Tuning an antibody against a pyridoxamine 5'-phosphate oxidase-like protein

The target is a pyridoxamine 5'-phosphate oxidase-like protein from Actinomycetes, and the binder is an antibody Fv.

Target sequence: MISLDTLALQRTVLLETRKRDGSWVATPVSIVADAGRAYFRSYDAAGKAKRLRNFPQVRVAPCTMRGRPTGPAVAGSARLLSDEEAAPVRRMLAAKHPVLHGRLVPALHRRKGWTTLHYELTLEPS

Starting design: VH: QVQLVESGGGVVQPGGSLRLSCAASGFISSNDFMHWVRQVPGKGLEWVAIISLPNGNKYYADSVQGRFTISRDNSKKTLFLRMNSLRAEDTAVYYCAKDSLRTLGFDYWGQGTLVTVSS VL: DIQMTQSPSTLSASVGDRVTITCRASQGISDYLAWYQQKPGKAPKLLIYKATSLQSGVPSRFSGSGSGTEFTLTITSLQPEDFATYYCQQYSSPPTFGQGTKVEIK

Here is the predicted structure of the unmutated complex.
Amino acid sequence: MISLDTLALQRTVLLETRKRDGSWVATPVSIVADAGRAYFRSYDAAGKAKRLRNFPQVRVAPCTMRGRPTGPAVAGSARLLSDEEAAPVRRMLAAKHPVLHGRLVPALHRRKGWTTLHYELTLEPS
Amino acid sequence: QVQLVESGGGVVQPGGSLRLSCAASGFISSNDFMHWVRQVPGKGLEWVAIISLPNGNKYYADSVQGRFTISRDNSKKTLFLRMNSLRAEDTAVYYCAKDSLRTLGFDYWGQGTLVTVSS
Amino acid sequence: DIQMTQSPSTLSASVGDRVTITCRASQGISDYLAWYQQKPGKAPKLLIYKATSLQSGVPSRFSGSGSGTEFTLTITSLQPEDFATYYCQQYSSPPTFGQGTKVEIK
């Protein structure tokens, strides 16, 4: 069973989300962990944000930089964070990837008018 | 450990209606999804419908959209398929099935119930 | 709509043989593929999920490989109980199944 600590060593993990028709999509997401809790982000208009509104049940797997899974997926759920809850998560994500993604990606999103959503990831116990 | 048992199959005339039931026993997670899958005797398998146990969202194959309704009772232990405007091509063995977050495949199936649409 | 095509449609084999069944998807499905075994009068039984993972209780002589559009189910030493029909199924879109491969004695 892959633990939260092991997944959090990854810069990116593979998040599997479920479409309305029951089928599954895998997308890479940035992950951070703090005090035994895990978090990830997604764009408001992105397909995964829509899928998570429909079904909060997810699977998460370790992956290569290109998104190929390198280990078994574990089941979990995603909870949308409030703006107040998201603030420290934004700082943790920026700190974990400070160079291009900590500064350039958020600036690009603001210029395009995209809203970024943040989620708490809870893994099912084994 | 999970067992699924279908009932309600039989012979009906074209244009008729029938309701299938699937009784579940054993552990069913509130996060599970339930499906109907059918098979013409001696032929291949066709997925029919899905219902999400968490929120009741439903989706149907194009071949049955508007004619079939998937539902469940309040306990979430009994799954139904209401079939209206039945056609000859709806003749099949109907299975209920459960997926899981572990496999994403159909890891539990019932033994099926036969529906024959014949004049 | 993603179509799944299996080959061969029928395969004759003896106990002890190595058999290989292939499944092709009309579009990329990553590893969202399952294999099922079905015996006459019975429901399908899950053998392989996520293209390569062995379901609990399934003998290790069964294995799956492939990703994208081409997938293979292999039985390394066919046993009497393995004579059955095998189906692949994708779940990258609304589920679709291959037409089946019947494995027969001889």
């Amino acid at each position: 069973m892959i633990s939260l600590d092991t997944l959090a060593l990854q810069r990116t993990v593979l998040l599997e989300t479920r479409k309305r028709d029951g089928s599954w999509v895998a997308t890479p997401v940035s992950i951070v962990a703090d005090a035994g809790r895990a978090y990830f982000r997604s764009y408001d208009a992105a397909g995964k944000a829509k899928r998570l509104r429909n079904f909060p049940q997810v699977r998460v797997a370790p992956c290569t930089m290109r998104g190929r899974p390198t280990g078994p997926a574990v089941a979990g759920s995603a909870r949308l964070l409030s703006d107040e809850e998201a603030a420290p998560v934004r700082r943790m994500l920026a700190a974990k990837h400070p160079v291009l993604h900590g500064r350039l990606v958020p600036a690009l999103h603001r210029r395009k008018g995209w809203t970024t959503l943040h989620y708490e990831l809870t893994l099912e116990p084994s | 450990q999970v067992q699924l048992v279908e009932s309600g199959g039989g012979v009906v005339q074209p244009g008729g209606s029938l309701r299938l039931s699937c009784a579940a026993s054993g552990f069913i997670s509130s996060n599970d999804f339930m499906h109907w899958v059918r098979q013409v005797p001696g032929k291949g398998l066709e997925w029919v419908a899905i219902i999400s146990l968490p929120n009741g969202n439903k989706y149907y194959a194009d071949s049955v959209q508007g004619r079939f309704t998937i539902s469940r009772d309040n306990s979430k232990k009994t799954l139904f398929l209401r079939m209206n405007s039945l056609r000859a091509e709806d003749t099949a063995v109907y299975y209920c099935a459960k997926d899981s977050l572990r496999t994403l495949g159909f890891d539990y199936w019932g033994q099926g119930t036969l529906v024959t649409v014949s004049s | 709509d993603i179509q799944m095509t299996q080959s061969p449609s029928t395969l004759s084999a003896s106990v002890g043989d190595r058999v290989t069944i292939t499944c092709r998807a009309s579009q990329g499905i990553s590893d969202y593929l399952a294999w099922y075994q079905q015996k006459p009068g019975k429901a399908p039984k899950l053998l392989i999920y996520k293209a390569t993972s062995l379901q609990s209780g399934v003998p290790s002589r069964f294995s799956g490989s492939g990703s994208g559009t081409e997938f293979t189910l292999t039985i390394t030493s066919l046993q009497p109980e393995d004579f059955a029909t095998y189906y692949c199924q994708q779940y990258s879109s609304p589920p679709t199944f291959g037409q089946g491969t019947k494995v027969e004695i001889k």

The site spans the strands and loop from Glu16 to Ala26, the stretch from Asn54 to Arg59, and residues near Ala75 and Glu124. Binder residues carry H: or L: for the heavy or light chain, numbered sequentially along each; target residues have no prefix. All structures and binding effects come from computer models, not measurements. Each mutant is compared with the baseline, the best design so far.

Problem: Suppose we introduce H:Phe33Tyr/H:Leu101Val. What happens to binding?

Solution: Predicted binding decreases. In the baseline, H:Phe33 lies against Arg18 and Phe55, while H:Leu101 rests on Trp24, Gln57 and Ala75 and hydrogen-bonds to Arg59 through its backbone. The mutant cannot be placed reliably. The added hydroxyl or the shorter valine could be responsible.

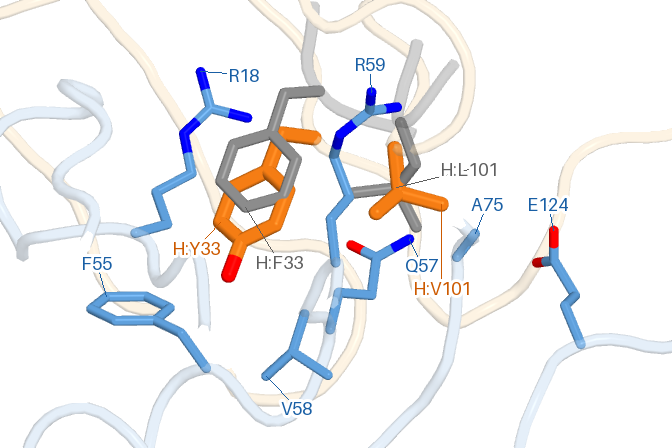
H:Phe33Tyr/H:Leu101Val near Arg18, Phe55, Gln57 and Ala75, with old side chains gray, new ones orange and target residues blue. Each close-up shows one of several predicted models, with close polar atoms joined by dashes; some don't hold up in repeat predictions, and the text doesn't count them.

Problem: Is H:Tyr59Arg/L:Lys50Asp a good or bad idea for binding?

Solution: A bad idea; predicted binding drops sharply. H:Tyr59 covers Arg20 and Asp21, and L:Lys50 forms a salt bridge with Glu16. No dependable pose emerges, but aspartate facing Glu16 would plausibly turn attraction into repulsion, and the tyrosine ring may be missed too.

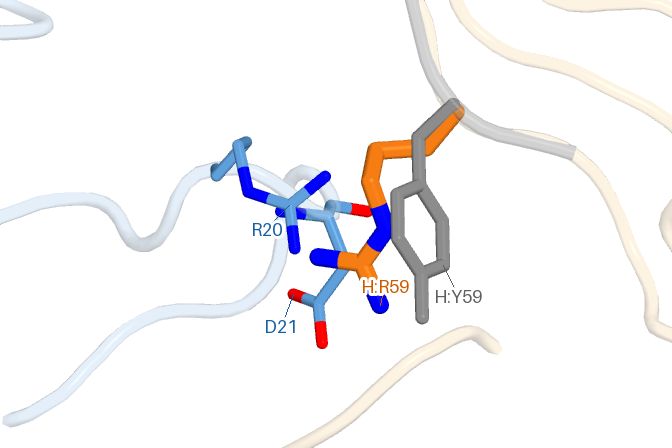
H:Tyr59Arg beside Arg20 and Asp21, overlaid on the baseline pose.

Problem: Would H:Ile50His/L:Ser92Gly compromise the binder's hold?

Solution: Yes, severely, the model predicts. H:Ile50 only grazes Arg18, Asp21 and Gly22, as L:Ser92 does Lys19, Ser23 and Trp24. Such faint contacts do not explain the loss, and the mutant's placement is uncertain.

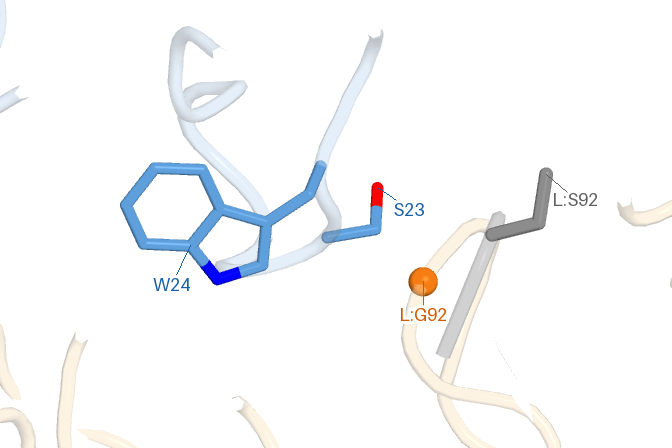
L:Ser92Gly beside Ser23 and Trp24, overlaid on the baseline pose.

Problem: How does binding shift, if at all, with H:Ile50Leu?

Solution: It is predicted to shift upward. Leucine settles against Asp21, which isoleucine only brushes, while H:Phe33 gains contact with Gly22 and H:Asn57 with Arg20. Moving the side chain's branch point outward apparently seats this target loop better. This mutant becomes the baseline.

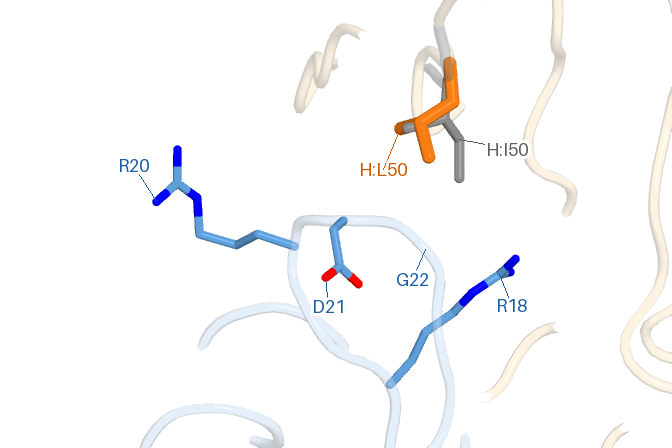
H:Ile50Leu with Arg18, Arg20, Asp21 and Gly22.

Problem: Does L:Pro94Lys show enhanced affinity over the baseline?

Solution: No, predicted affinity is diminished. Lysine lies against Asp21, as proline does, but forms no salt bridge despite the opposite charge. L:Asp31 also moves away from the like-charged Glu16, which should help, so the contacts leave the decline unexplained.

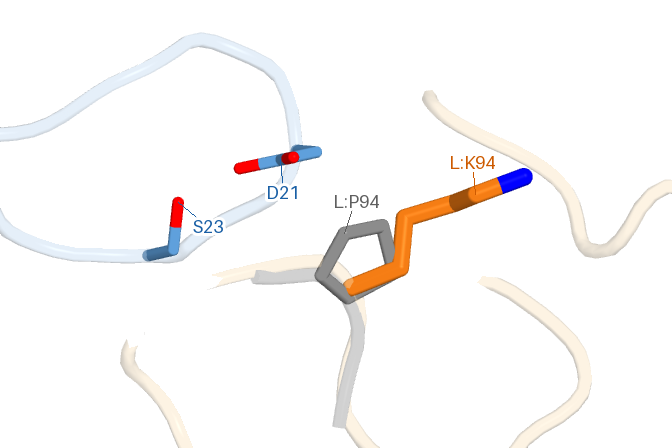
L:Pro94Lys near Asp21 and Ser23.

Problem: Suppose we introduce H:Leu50His. What happens to binding?

Solution: Computed binding decreases steeply. Leucine fits against Asp21, whereas histidine yields no trustworthy pose. With isoleucine tolerated and leucine preferred, this spot in CDR-H2 seems to suit an aliphatic chain better than a polar ring.

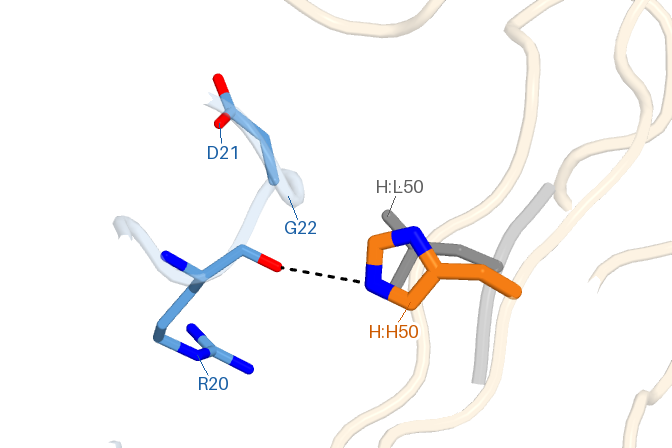
H:Leu50His near Arg20, Asp21 and Gly22.

Problem: Is L:Pro94Trp a good or bad idea?

Solution: A very bad one for predicted affinity. Compact proline sits directly against Asp21, and the much larger indole may not fit there, though the model finds no reliable arrangement to confirm this.

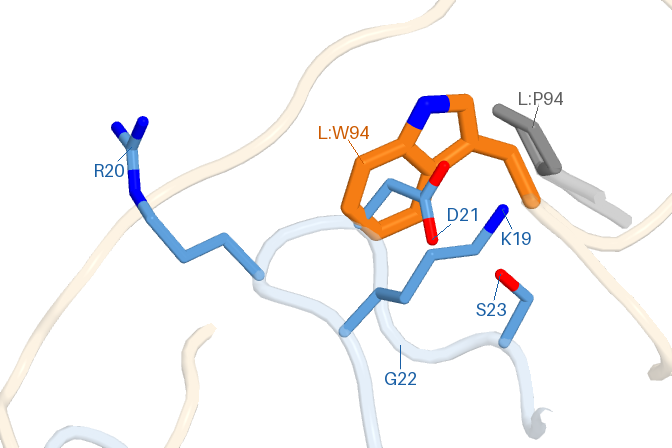
L:Pro94Trp beside target residues Lys19 to Ser23, overlaid on the baseline pose.

Problem: Would L:Pro94Leu compromise the hold?

Solution: Yes, the modelled hold weakens greatly. Proline's contact with Asp21 again gives way to an uncertain pose. Space here is probably tight, and flexible lysine may escape crowding more easily than leucine or tryptophan.

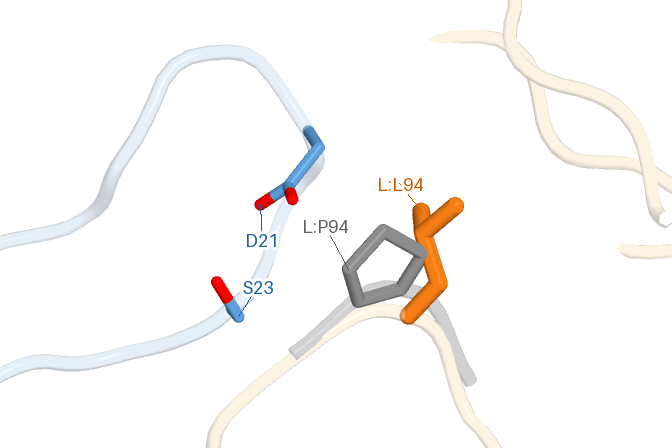
L:Pro94Leu near Asp21 and Ser23.

Problem: How does binding shift with H:Asn31Asp?

Solution: In the prediction, it hardly shifts. The similarly shaped aspartate keeps asparagine's hydrogen bond and packing with Gln57. Its charge sits near Glu124, and H:Leu50 loses contact with Asp21, at little apparent net cost. The baseline stays.

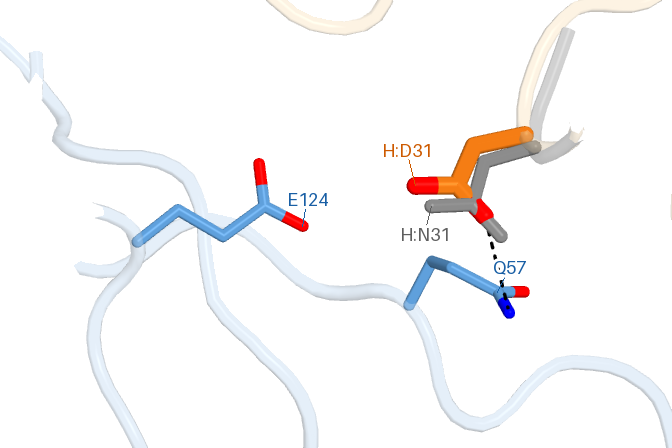
H:Asn31Asp with Gln57 and Glu124.

Problem: Does L:Ser92Ile enhance affinity?

Solution: No, computed affinity falls. Serine makes only glancing contacts. Isoleucine gains a hydrogen bond from its backbone to Ser23, but neighbouring L:Tyr91 loses its backbone-to-backbone bond with Trp24. The branched side chain may nudge CDR-L3 out of line with the strand.

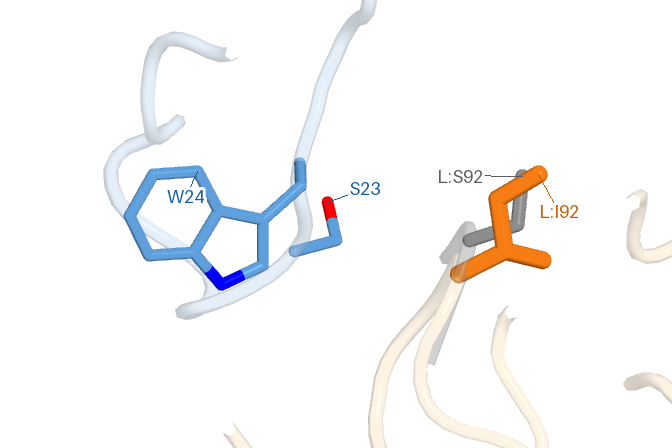
L:Ser92Ile beside Ser23 and Trp24.

Problem: Suppose we introduce H:Asn57Glu/H:Tyr59Lys. What happens?

Solution: Predicted binding decreases greatly. H:Asn57 hydrogen-bonds to the Arg20 backbone and touches Arg20 and Phe55, while H:Tyr59 covers Arg20 and Asp21. The new charges look complementary to that loop, yet no convincing pose results. Fit may matter more than charge here.

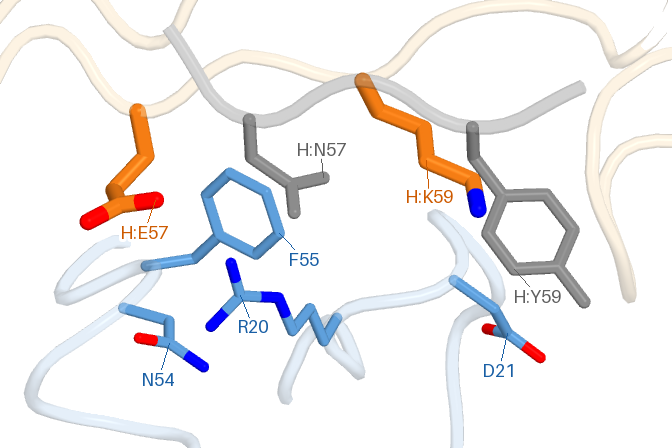
H:Asn57Glu/H:Tyr59Lys near Arg20, Asp21, Asn54 and Phe55.

Problem: Is H:Arg102Tyr/L:Pro95Asn a good or bad idea?

Solution: Bad; expected affinity plunges. Tyrosine keeps arginine's backbone hydrogen bond to Arg59 and adds contact with Ala75, while asparagine, like proline, only skims Asp21. Hydrogen bonds to Glu124 and Ser23 appear elsewhere, but the L:Tyr91 bond to Trp24 disappears. These changes hardly explain so large a fall, though losing proline might loosen CDR-L3.

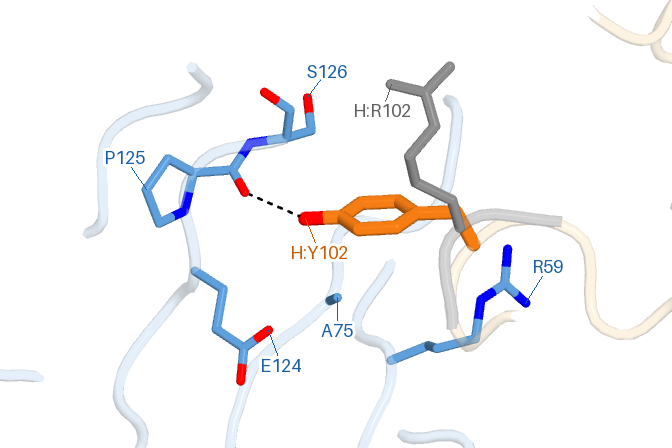
H:Arg102Tyr near Arg59, Ala75 and Glu124.

Problem: Would L:Tyr32Arg compromise the hold?

Solution: Yes, the prediction is far weaker. L:Tyr32 lies against Glu16 and Trp24 and hydrogen-bonds to Glu16 and the Ala26 backbone. Arginine could in principle pair with Glu16, but gives no reliable pose. The flat ring and hydroxyl probably matter together.

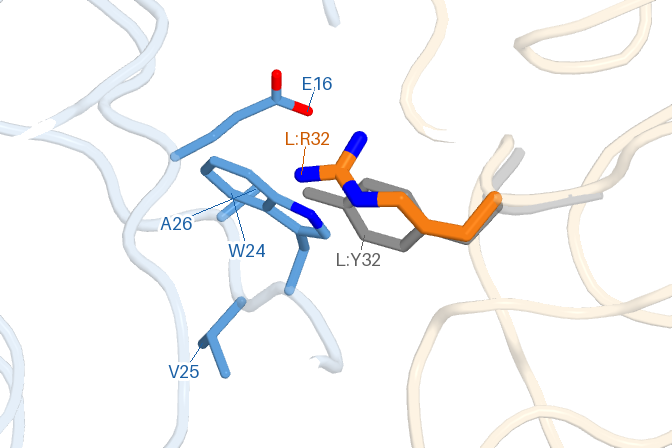
L:Tyr32Arg beside Glu16, Trp24 and Ala26, overlaid on the baseline pose.

Problem: How does binding shift with H:Pro54Trp?

Solution: Modelled binding shifts upward. Proline scarcely reaches Gln57, whereas tryptophan spreads over Pro56 and Gln57. The added surface seems to outweigh losing the H:Leu50 contact with Asp21 and the L:Tyr91 bond to Trp24, so that bond is not indispensable. This mutant becomes the baseline.

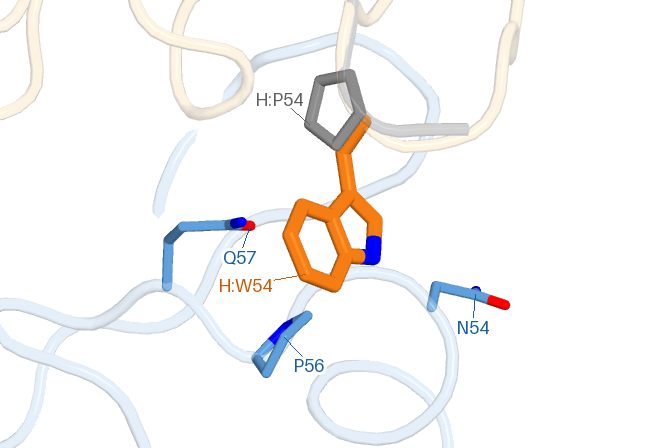
H:Pro54Trp with Asn54, Pro56 and Gln57.

Problem: Does H:Asn55Leu/H:Asn57Tyr enhance affinity?

Solution: No, predicted affinity is greatly diminished. H:Asn55 and H:Asn57 hydrogen-bond to the backbones of Asn54 and Arg20, respectively, and both touch Phe55. Leucine merely brushes Asn54, and tyrosine leans on Asn54 and Phe55 but leaves Arg20. The new packing apparently cannot replace the amide bonds.

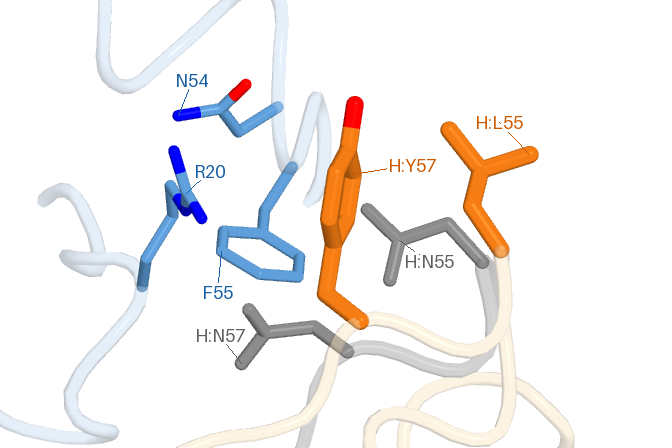
H:Asn55Leu/H:Asn57Tyr near Arg20, Asn54 and Phe55.

Problem: Suppose we introduce H:Leu104Pro/L:Pro94Ala. What happens?

Solution: Predicted binding increases. H:Pro104 keeps leucine's contact with Arg59 but gives up Trp24. L:Ala94 replaces proline's packing on Asp21 with a hydrogen bond from its backbone, which, unlike proline's, has an NH to offer. H:Arg102 gains a salt bridge with Glu124 and a bond to the Pro125 backbone, H:Leu50 regains Asp21, and L:Lys50 moves clear of the like-charged Arg59, although L:Tyr32 loses its bond to Glu16. Neither substitution can be credited alone, and both enter the baseline.

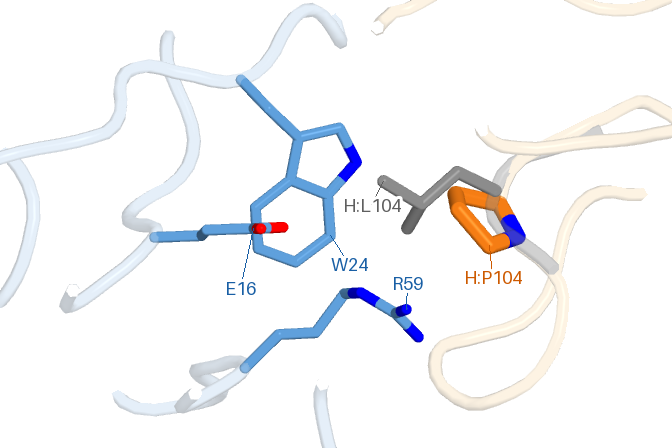
H:Leu104Pro with Glu16, Trp24 and Arg59.

Problem: Is H:Asn31Phe a good or bad idea?

Solution: Neither; predicted binding holds steady. Like asparagine, phenylalanine hydrogen-bonds to Gln57, now through its backbone, and its ring also reaches Gly76, Ser77, Glu124 and Pro125. However, H:Phe33 loses Gly22, H:Asn55 loses Phe55, and H:Asn57 loses its bond to the Arg20 backbone. Gains and losses seem to cancel, and the baseline stays.

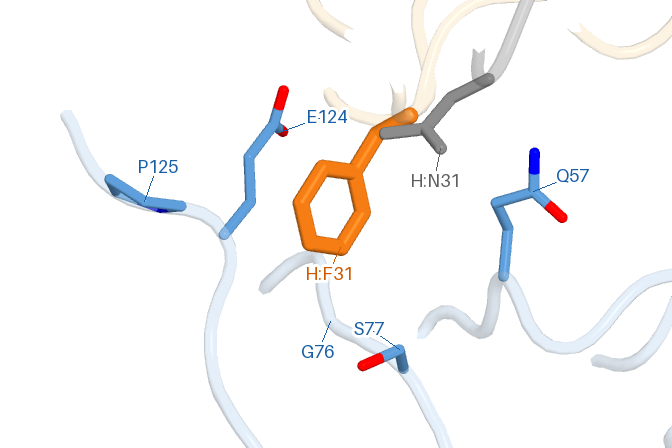
H:Asn31Phe with Gln57, Gly76, Ser77, Glu124 and Pro125.

The best design carries H:Ile50Leu/H:Pro54Trp/H:Leu104Pro/L:Pro94Ala. It has a confidently modelled interface and is predicted to bind far better than the start.

Final design: VH: QVQLVESGGGVVQPGGSLRLSCAASGFISSNDFMHWVRQVPGKGLEWVALISLWNGNKYYADSVQGRFTISRDNSKKTLFLRMNSLRAEDTAVYYCAKDSLRTPGFDYWGQGTLVTVSS VL: DIQMTQSPSTLSASVGDRVTITCRASQGISDYLAWYQQKPGKAPKLLIYKATSLQSGVPSRFSGSGSGTEFTLTITSLQPEDFATYYCQQYSSAPTFGQGTKVEIK

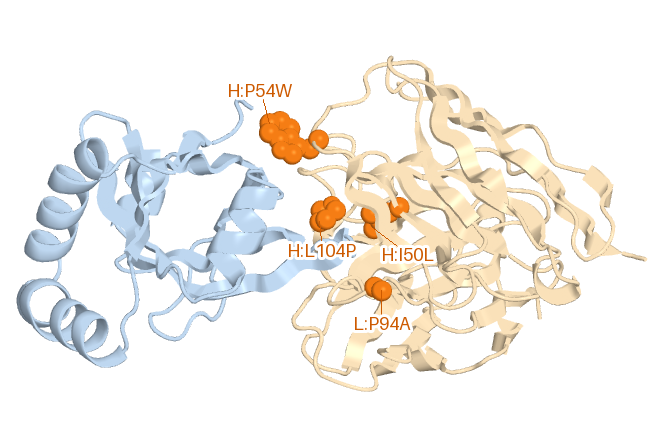
The final complex, with the target pale blue, the binder pale orange and the substituted side chains as orange spheres.

The predictions favor a binder that fits the Arg20 to Gly22 loop closely, with an aliphatic H:Leu50 and a small residue at L:94, and that covers Pro56 and Gln57 with a broad ring at H:54. They favor keeping L:Tyr32 against Glu16 and Trp24. H:Pro104 is supported only alongside L:Ala94, while H:31 accepts asparagine, aspartate or phenylalanine.

The favored interface also retains the amides of H:Asn55 and H:Asn57, the rings of H:Phe33 and H:Tyr59, and H:Leu101 against Trp24, though these are tested only in pairs. Its salt bridges join H:Asp99 to Arg18, L:Lys50 to Glu16 and H:Arg102 to Glu124. The predictions argue against histidine at H:50, large side chains at L:94, isoleucine at L:92, and trading a well-fitted residue for a charge simply because an opposite charge lies nearby.